# Fitting a nanobody to a death-on-curing family protein

The surface this nanobody covers lies in the first half of its target, a death-on-curing family protein from Pasteurellaceae, possibly a single domain of it. The patch combines helical stretches, the loop between them and the N-terminal tail. Nothing here is measured experimentally: both the structures and the effects on binding are computational predictions.

Target: MLYENTDNIFDIAALYAVAIAKAHAFPDGNKRTALVAMLTSLDLQGIEIEPNHGLDDTMVEVASSTIDFKQLSMHLQNLI

Starting nanobody: QVQLVESGGGLVQPGGSLRLSCVDSRSIISRAINNWYRQAPGKERELVAALISPGYTEYADSVKGRFTISRDNAKNTVYLQMRDLKPEDTAVYYCNLLDPRDIDDDPWGQGTQVTVSS

The predicted pose of the binder on its target:
Amino acid sequence: MLYENTDNIFDIAALYAVAIAKAHAFPDGNKRTALVAMLTSLDLQGIEIEPNHGLDDTMVEVASSTIDFKQLSMHLQNLI
Amino acid sequence: QVQLVESGGGLVQPGGSLRLSCVDSRSIISRAINNWYRQAPGKERELVAALISPGYTEYADSVKGRFTISRDNAKNTVYLQMRDLKPEDTAVYYCNLLDPRDIDDDPWGQGTQVTVSS
């Protein structure tokens, strides 16, 4: 069992996105659901990221395992 | 080891209601994505409802407007309120918590049977 132990709010938001984007779960829009969940996780912590930063393309990379949660976390941190 | 216990299923007539419960012994529901799945005989398991965050839920098209997912963090319990039940809702219902800090597969529980028949 792999456990990611972090208190970094960007890491946590990225872990949500990876979990949802890779889940065999939602009939449509796994990437969209992952994106919304990630942004909502940050918003609950007082951090707003505008959804027009090309994050849709980023979620494609997450879903295809082209980037991992650490790379996604770093990308999010660079947007603010 | 079993960490999720589903209950509340039963036999109900079309148009009826049931409320399913899922108790989590790990006390992680507040950080996890809370999901309900179902599996009818001969079919693949499908996502029915997800509570992704406060105010953000997703539902399968076949149950939108009829099912409501919710949780009670103090009781470590996730609920699925099912209304206007139809024969096609007959299935074993499973809860599942997706913990973003530990995304490895957890074993599925036994589930709770819902049977909709006149």

Numbering runs sequentially along each chain, without an antibody numbering scheme. In each round a script changes the working design, the best nanobody so far, and the variant is compared with it. All changes are in the nanobody's binding loops, CDR1, CDR2 and CDR3. At the outset, the nanobody cannot be placed on the target with confidence.

## Round 1: E58W

Q: Is binding lost with E58W in CDR2?

A: No, predicted binding stays about the same. A large aromatic side chain replaces an acidic one, but neither version settles into a reliable pose, so there are no contacts to compare. The starting sequence remains the working design.

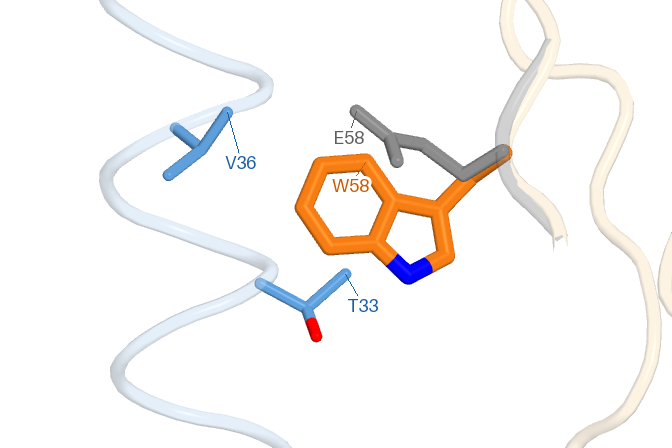
E58W near target T33 and V36, with the old side chain gray, the new one orange and target residues blue. Throughout, dashed lines are the polar contacts of just the one model drawn; the text follows the consensus of the predictions, so the two can differ.

## Round 2: R101N

Q: Does R101N in CDR3 undermine the working design?

A: Yes, predicted binding weakens. Asparagine is shorter than arginine and lacks its positive charge. With both placements uncertain, the loss cannot be traced to a contact, and R101 stays.

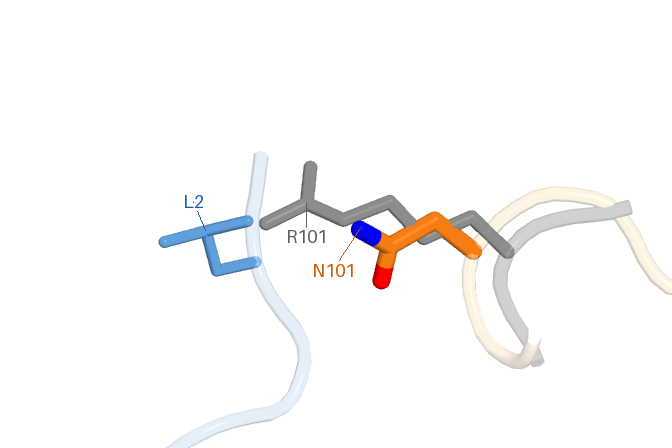
R101N near target L2.

## Round 3: P100L

Q: Would P100L in CDR3 make a stronger or a weaker candidate?

A: Weaker, the prediction suggests. Leucine frees the backbone from proline's ring and offers more nonpolar surface, yet no dependable pose emerges to show why it fares worse. The change is dropped.

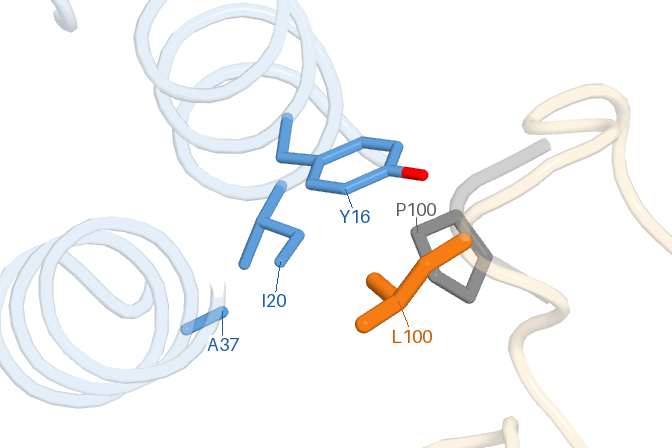
P100L near target Y16, I20 and A37.

## Round 4: I33L

Q: How does I33L in CDR1 change affinity?

A: It probably lowers it, as modelled. The two side chains differ only in where they branch, so shape may matter here, although neither design has a trustworthy pose in which to check. I33 is retained.

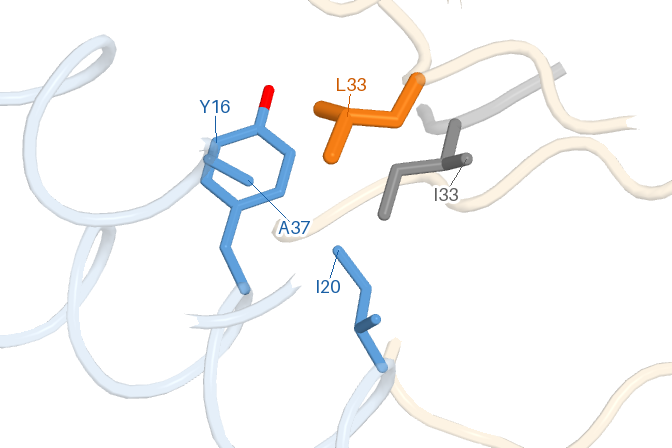
I33L near target Y16, I20 and A37.

## Round 5: E58Q, P100I and D106R

Q: Does a variant with E58Q in CDR2, plus P100I and D106R in CDR3, hold the target more tightly?

A: Seemingly yes: predicted binding improves, and a defined pose appears. The nanobody's Q58 hydrogen-bonds to target T33, I100 rests against target L15, Y16 and A19, and R106 hydrogen-bonds to the backbone of target A23.

Isoleucine plausibly suits that nonpolar helix face, and the other two changes replace negative charges with hydrogen-bond donors. Because they arrive together, none can take the credit alone. All three enter the working design.

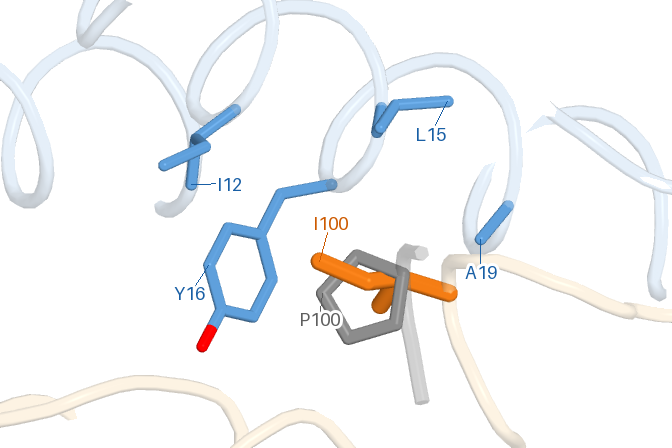
P100I beside target I12, L15, Y16 and A19.

## Round 6: I103F

Q: Does I103F in CDR3 favour binding or disfavour it?

A: Neither, in the prediction. Isoleucine touches target A19, while the larger phenylalanine also reaches V18, K22 and A23. There appears to be room for a ring, but touching more residues need not mean binding better. I103 stays.

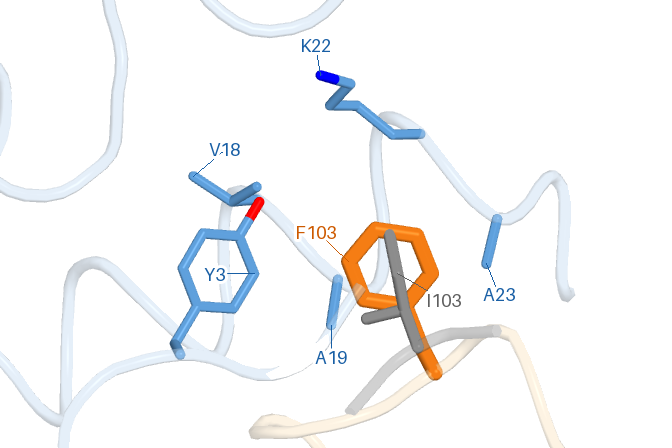
I103F with target Y3, V18, A19, K22 and A23.

## Round 7: I100F, R101Y and D102I

Q: Is binding lost with I100F, R101Y and D102I in CDR3?

A: Yes, predicted binding declines sharply, and the pose becomes unreliable. In the working design, I100 sits on the target's helix and D102 touches target L2. R101 lies against target L15 and hydrogen-bonds to the backbone of Y3, E4 and T6.

Three neighbouring replacements make the loop more hydrophobic and may spoil its fit, but this round cannot separate their effects. The set is discarded.

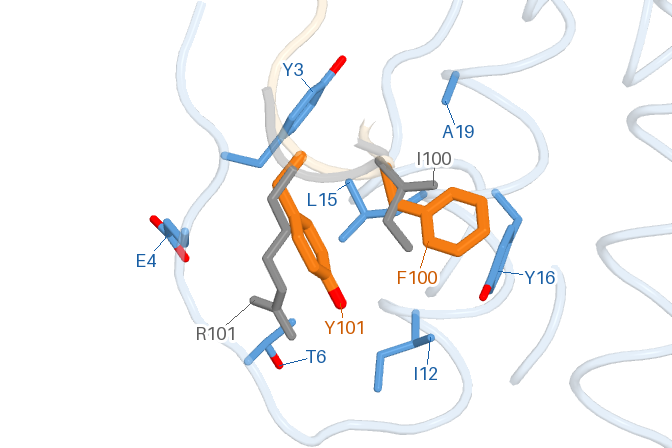
I100F and R101Y overlaid near target Y3, E4, T6, I12, L15, Y16 and A19.

## Round 8: S30M

Q: Does S30M in CDR1 undermine what the working design already does well?

A: No, it keeps pace in predicted binding. Serine only grazes target Y16, and the longer methionine does no more. The position seems too peripheral to use extra nonpolar surface, and S30 remains.

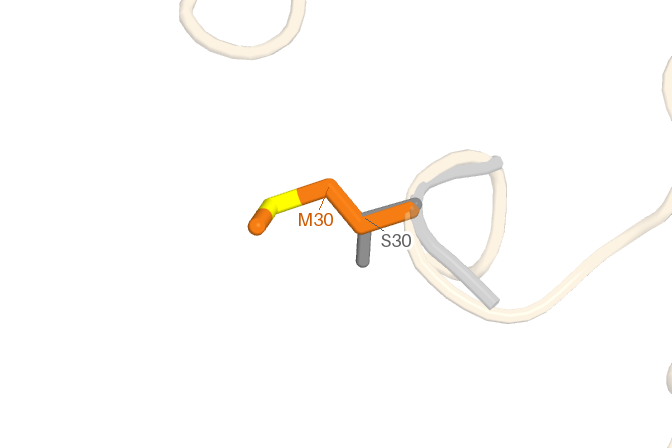
S30M, with no target residue close enough to be drawn.

## Round 9: R106Q

Q: Would R106Q in CDR3 make a stronger or a weaker candidate?

A: Neither; the two are predicted to be equivalent. Glutamine gives up arginine's hydrogen bond to the backbone of target A23, and the nanobody's L98 also loses touch with A23. Meanwhile, its Q58 gains contact with target D28, including a hydrogen bond to the backbone.

Either these shifts offset each other or the arginine's bond is worth little. R106 is kept.

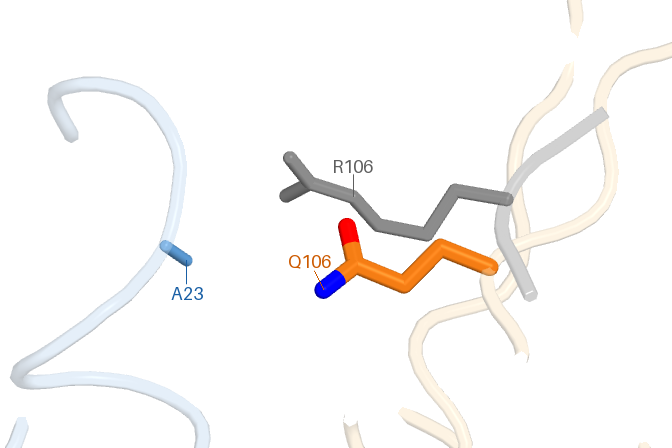
R106Q near target A23.

## Round 10: Q58Y

Q: How does Q58Y in CDR2 change affinity?

A: Predicted affinity is essentially unchanged. Glutamine's hydrogen bond to target T33 gives way to tyrosine packing against target F26. This looks like an even trade between a polar contact and an aromatic one, so Q58 stays.

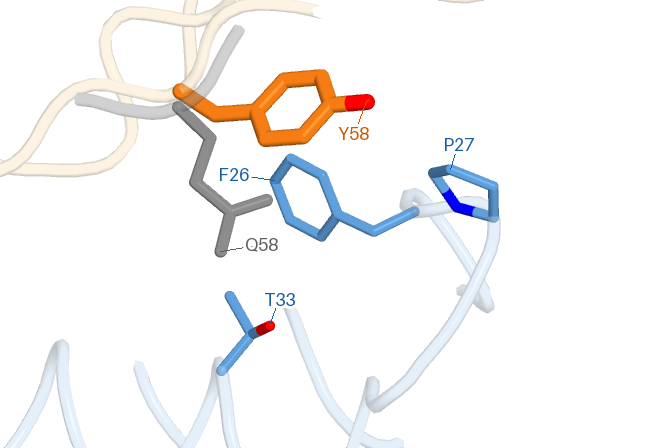
Q58Y with target F26, P27 and T33.

## Round 11: S53L

Q: Does the S53L variant, changed in CDR2, hold the target more tightly?

A: Yes, much more tightly, according to the prediction. Serine touches only target Y16. Leucine keeps that contact and extends to target A37, T40, S41 and L44, while the nanobody's Q58 picks up packing against target F26.

The likely explanation is that leucine fills a space between helical stretches that the small, polar serine leaves open, shielding nonpolar surface from water. L53 joins the working design.

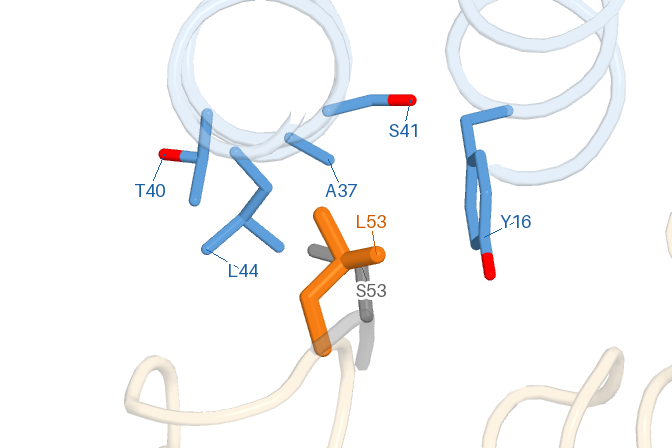
S53L among target Y16, A37, T40, S41 and L44.

## Round 12: Y56K

Q: Does Y56K in CDR2 favour binding or disfavour it?

A: It is predicted to disfavour it. Tyrosine lies across target T33, V36 and A37, whereas lysine leaves all three and touches T40. A flexible, charged chain is probably a poor substitute for a broad ring on this uncharged surface. Y56 is retained.

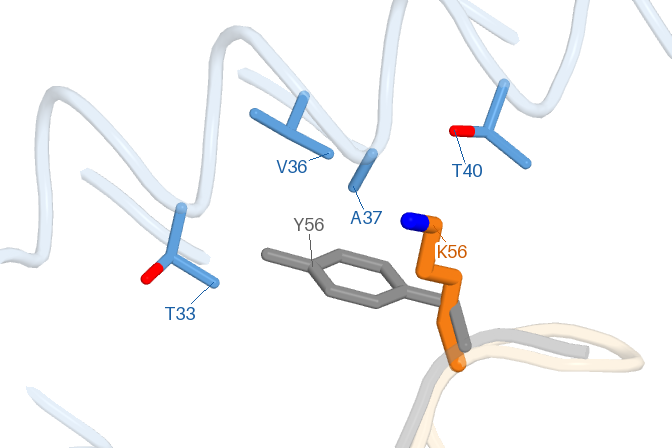
Y56K with target T33, V36, A37 and T40.

## Round 13: D104E

Q: Is binding lost with D104E in CDR3?

A: No, predicted binding is preserved. Glutamate carries the same charge one carbon farther out, and neither side chain makes a lasting contact with the target. The working design keeps D104.

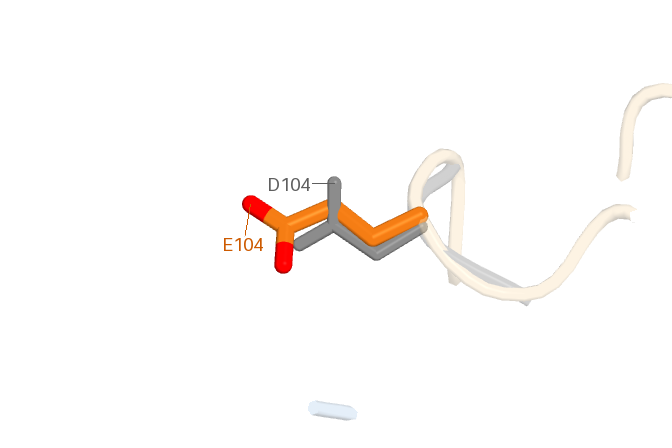
D104E, with no target residue near enough to be shown.

## Round 14: R101Y

Q: Does R101Y in CDR3 undermine what the working design already does well?

A: No, it builds on it, with stronger predicted binding. In the current pose, arginine only rests against target L15. Tyrosine keeps that contact, lies along target Y3, E4, N5 and T6, and makes a backbone-to-backbone hydrogen bond with Y3.

Arginine made that same bond in an earlier pose, so the ring may help by steadying the loop against the target's tail. The result also shifts suspicion for round 7 toward I100F, D102I or the combination, although that design lacked L53. Y101 is carried forward.

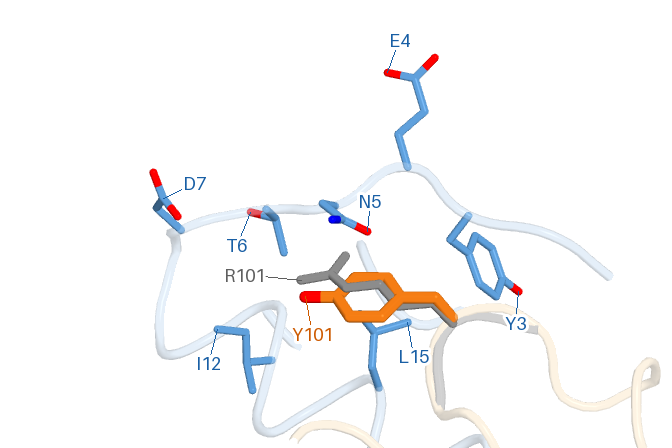
R101Y with target Y3, E4, N5, T6, D7, I12 and L15.

## Round 15: Y56H, L98N and D104N

Q: Would Y56H in CDR2, with L98N and D104N in CDR3, make a stronger or a weaker candidate?

A: Weaker, by the prediction. Histidine preserves tyrosine's contacts with target V36 and A37, but N98 only brushes target A19 and A23, where leucine packs. D104 now hydrogen-bonds to the backbone of target M1 in the working design, and N104 loses that link.

Poorer nonpolar packing and the missing bond could both contribute, though no change is isolated. None is kept.

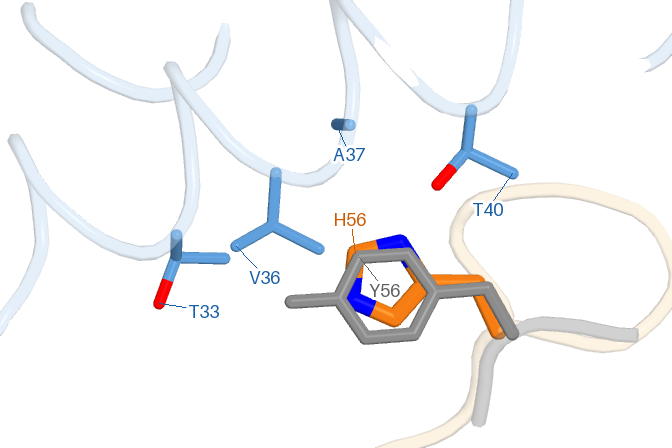
Y56H with target T33, V36, A37 and T40.

## Round 16: D104E

Q: With Y101 in place, how does D104E change affinity?

A: It probably leaves it unchanged, as computed. Both acids hydrogen-bond to the backbone of target M1, and the variant adds a contact between framework residue L47 and target P27 without a clear benefit. A chain end may be mobile enough to accommodate either length. D104 stays.

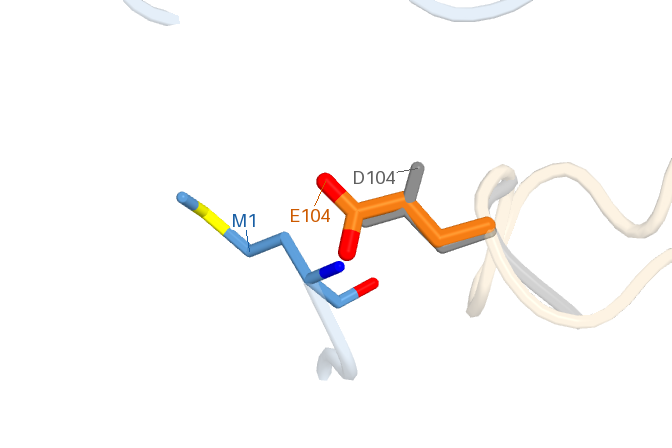
D104E beside target M1.

## Round 17: L53P, I100A and Y101R

Q: Does a variant with L53P in CDR2, plus I100A and Y101R in CDR3, hold the target more tightly?

A: Seemingly not; its predicted grip loosens greatly, and it can no longer be placed with confidence. Proline lacks leucine's reach toward target A37 through L44, alanine offers less surface to target L15, Y16 and A19, and arginine removes the ring lying along the tail.

Only Y101R has a separate comparison, and round 14 suggests it accounts for some of the loss. The working design is unchanged.

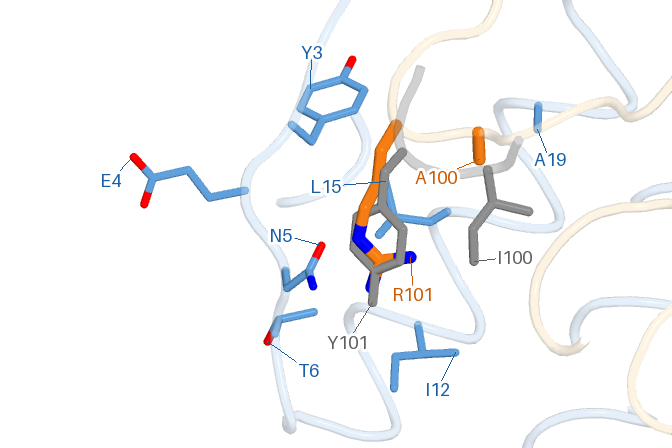
Y101R and I100A overlaid near target Y3, E4, N5, T6, I12, L15 and A19.

## Round 18: P54A, I100L and D102R

Q: Do P54A in CDR2, and I100L and D102R in CDR3, together favour binding or disfavour it?

A: They strongly disfavour it in the prediction. A54 hardly reaches target L44, against which proline packs. L100 keeps target L15 and Y16 but misses A19, and R102 loses aspartate's contact with target L2.

Leucine also fares poorly at position 100 in round 3, hinting that shape matters there, but the accompanying changes, including a charge reversal, could be responsible here. All three are dropped.

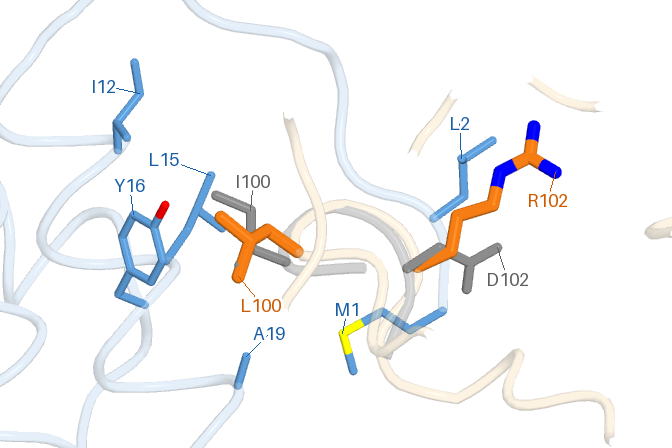
I100L and D102R with target M1, L2, I12, L15, Y16 and A19.

## Round 19: I33N, Y101G and D104Y

Q: Is binding lost with I33N in CDR1, plus Y101G and D104Y in CDR3?

A: Yes, predicted binding falls steeply, and no reliable pose remains. Polar asparagine replaces an isoleucine that rests on target Y16 and I20. Glycine removes the ring along the target's tail, and tyrosine replaces the acid bonded to target M1. Each is a plausible cost, but their shares are unknown, and the set is discarded.

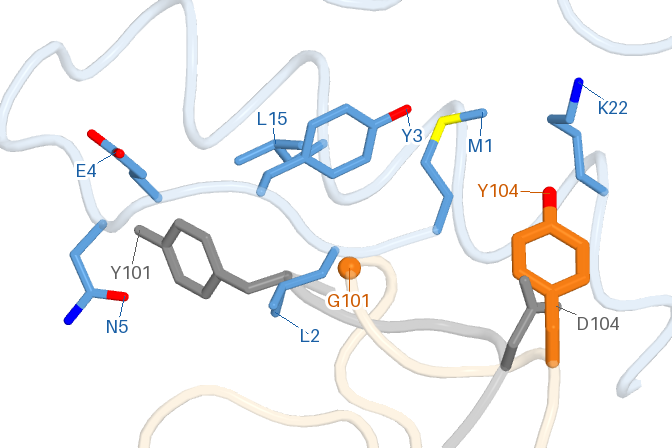
Y101G and D104Y overlaid near target M1, L2, Y3, E4, N5, L15 and K22.

## The resulting design

The best design is the one from round 14, carrying S53L, E58Q, P100I, R101Y and D106R. It is predicted to bind far better than the start, with moderate confidence in the modelled interface.

Final nanobody: QVQLVESGGGLVQPGGSLRLSCVDSRSIISRAINNWYRQAPGKERELVAALILPGYTQYADSVKGRFTISRDNAKNTVYLQMRDLKPEDTAVYYCNLLDIYDIDDRPWGQGTQVTVSS

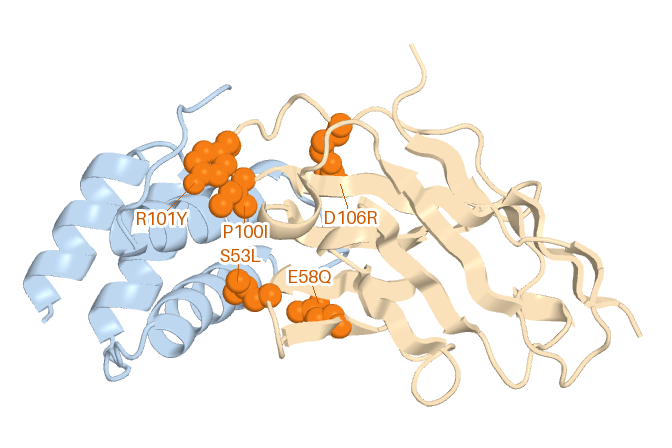
The whole final complex, with the target pale blue, the nanobody pale orange and side chains that differ from the start as orange spheres.

## What this target wants from a binder

The predictions favour nonpolar packing across the helices and an aromatic ring along the tail. The clearest evidence is for leucine at nanobody position 53, among target Y16, A37, T40, S41 and L44, and tyrosine at 101, against target L15 and Y3 through T6. Tyrosine at 56 also outdoes lysine on the surface around target V36 and A37.

With less direct evidence, they favour keeping the nanobody's I33, L98 and I100 over the helix face from target L15 to A23, and its P54 against target L44. Nanobody L47, A50, I52 and Q58 gather around target F26, while R31, D102 and D104 meet target N5, L2 and M1, respectively.

There is latitude at nanobody position 58 for glutamine or tyrosine, at 103 for isoleucine or phenylalanine, at 104 for either acid and at 106 for arginine or glutamine. Extra bulk at 30 brings no predicted gain. The predictions argue against putting a lysine at 56, shrinking residue 101, assuming leucine can stand in for isoleucine, or stripping several packing side chains at once.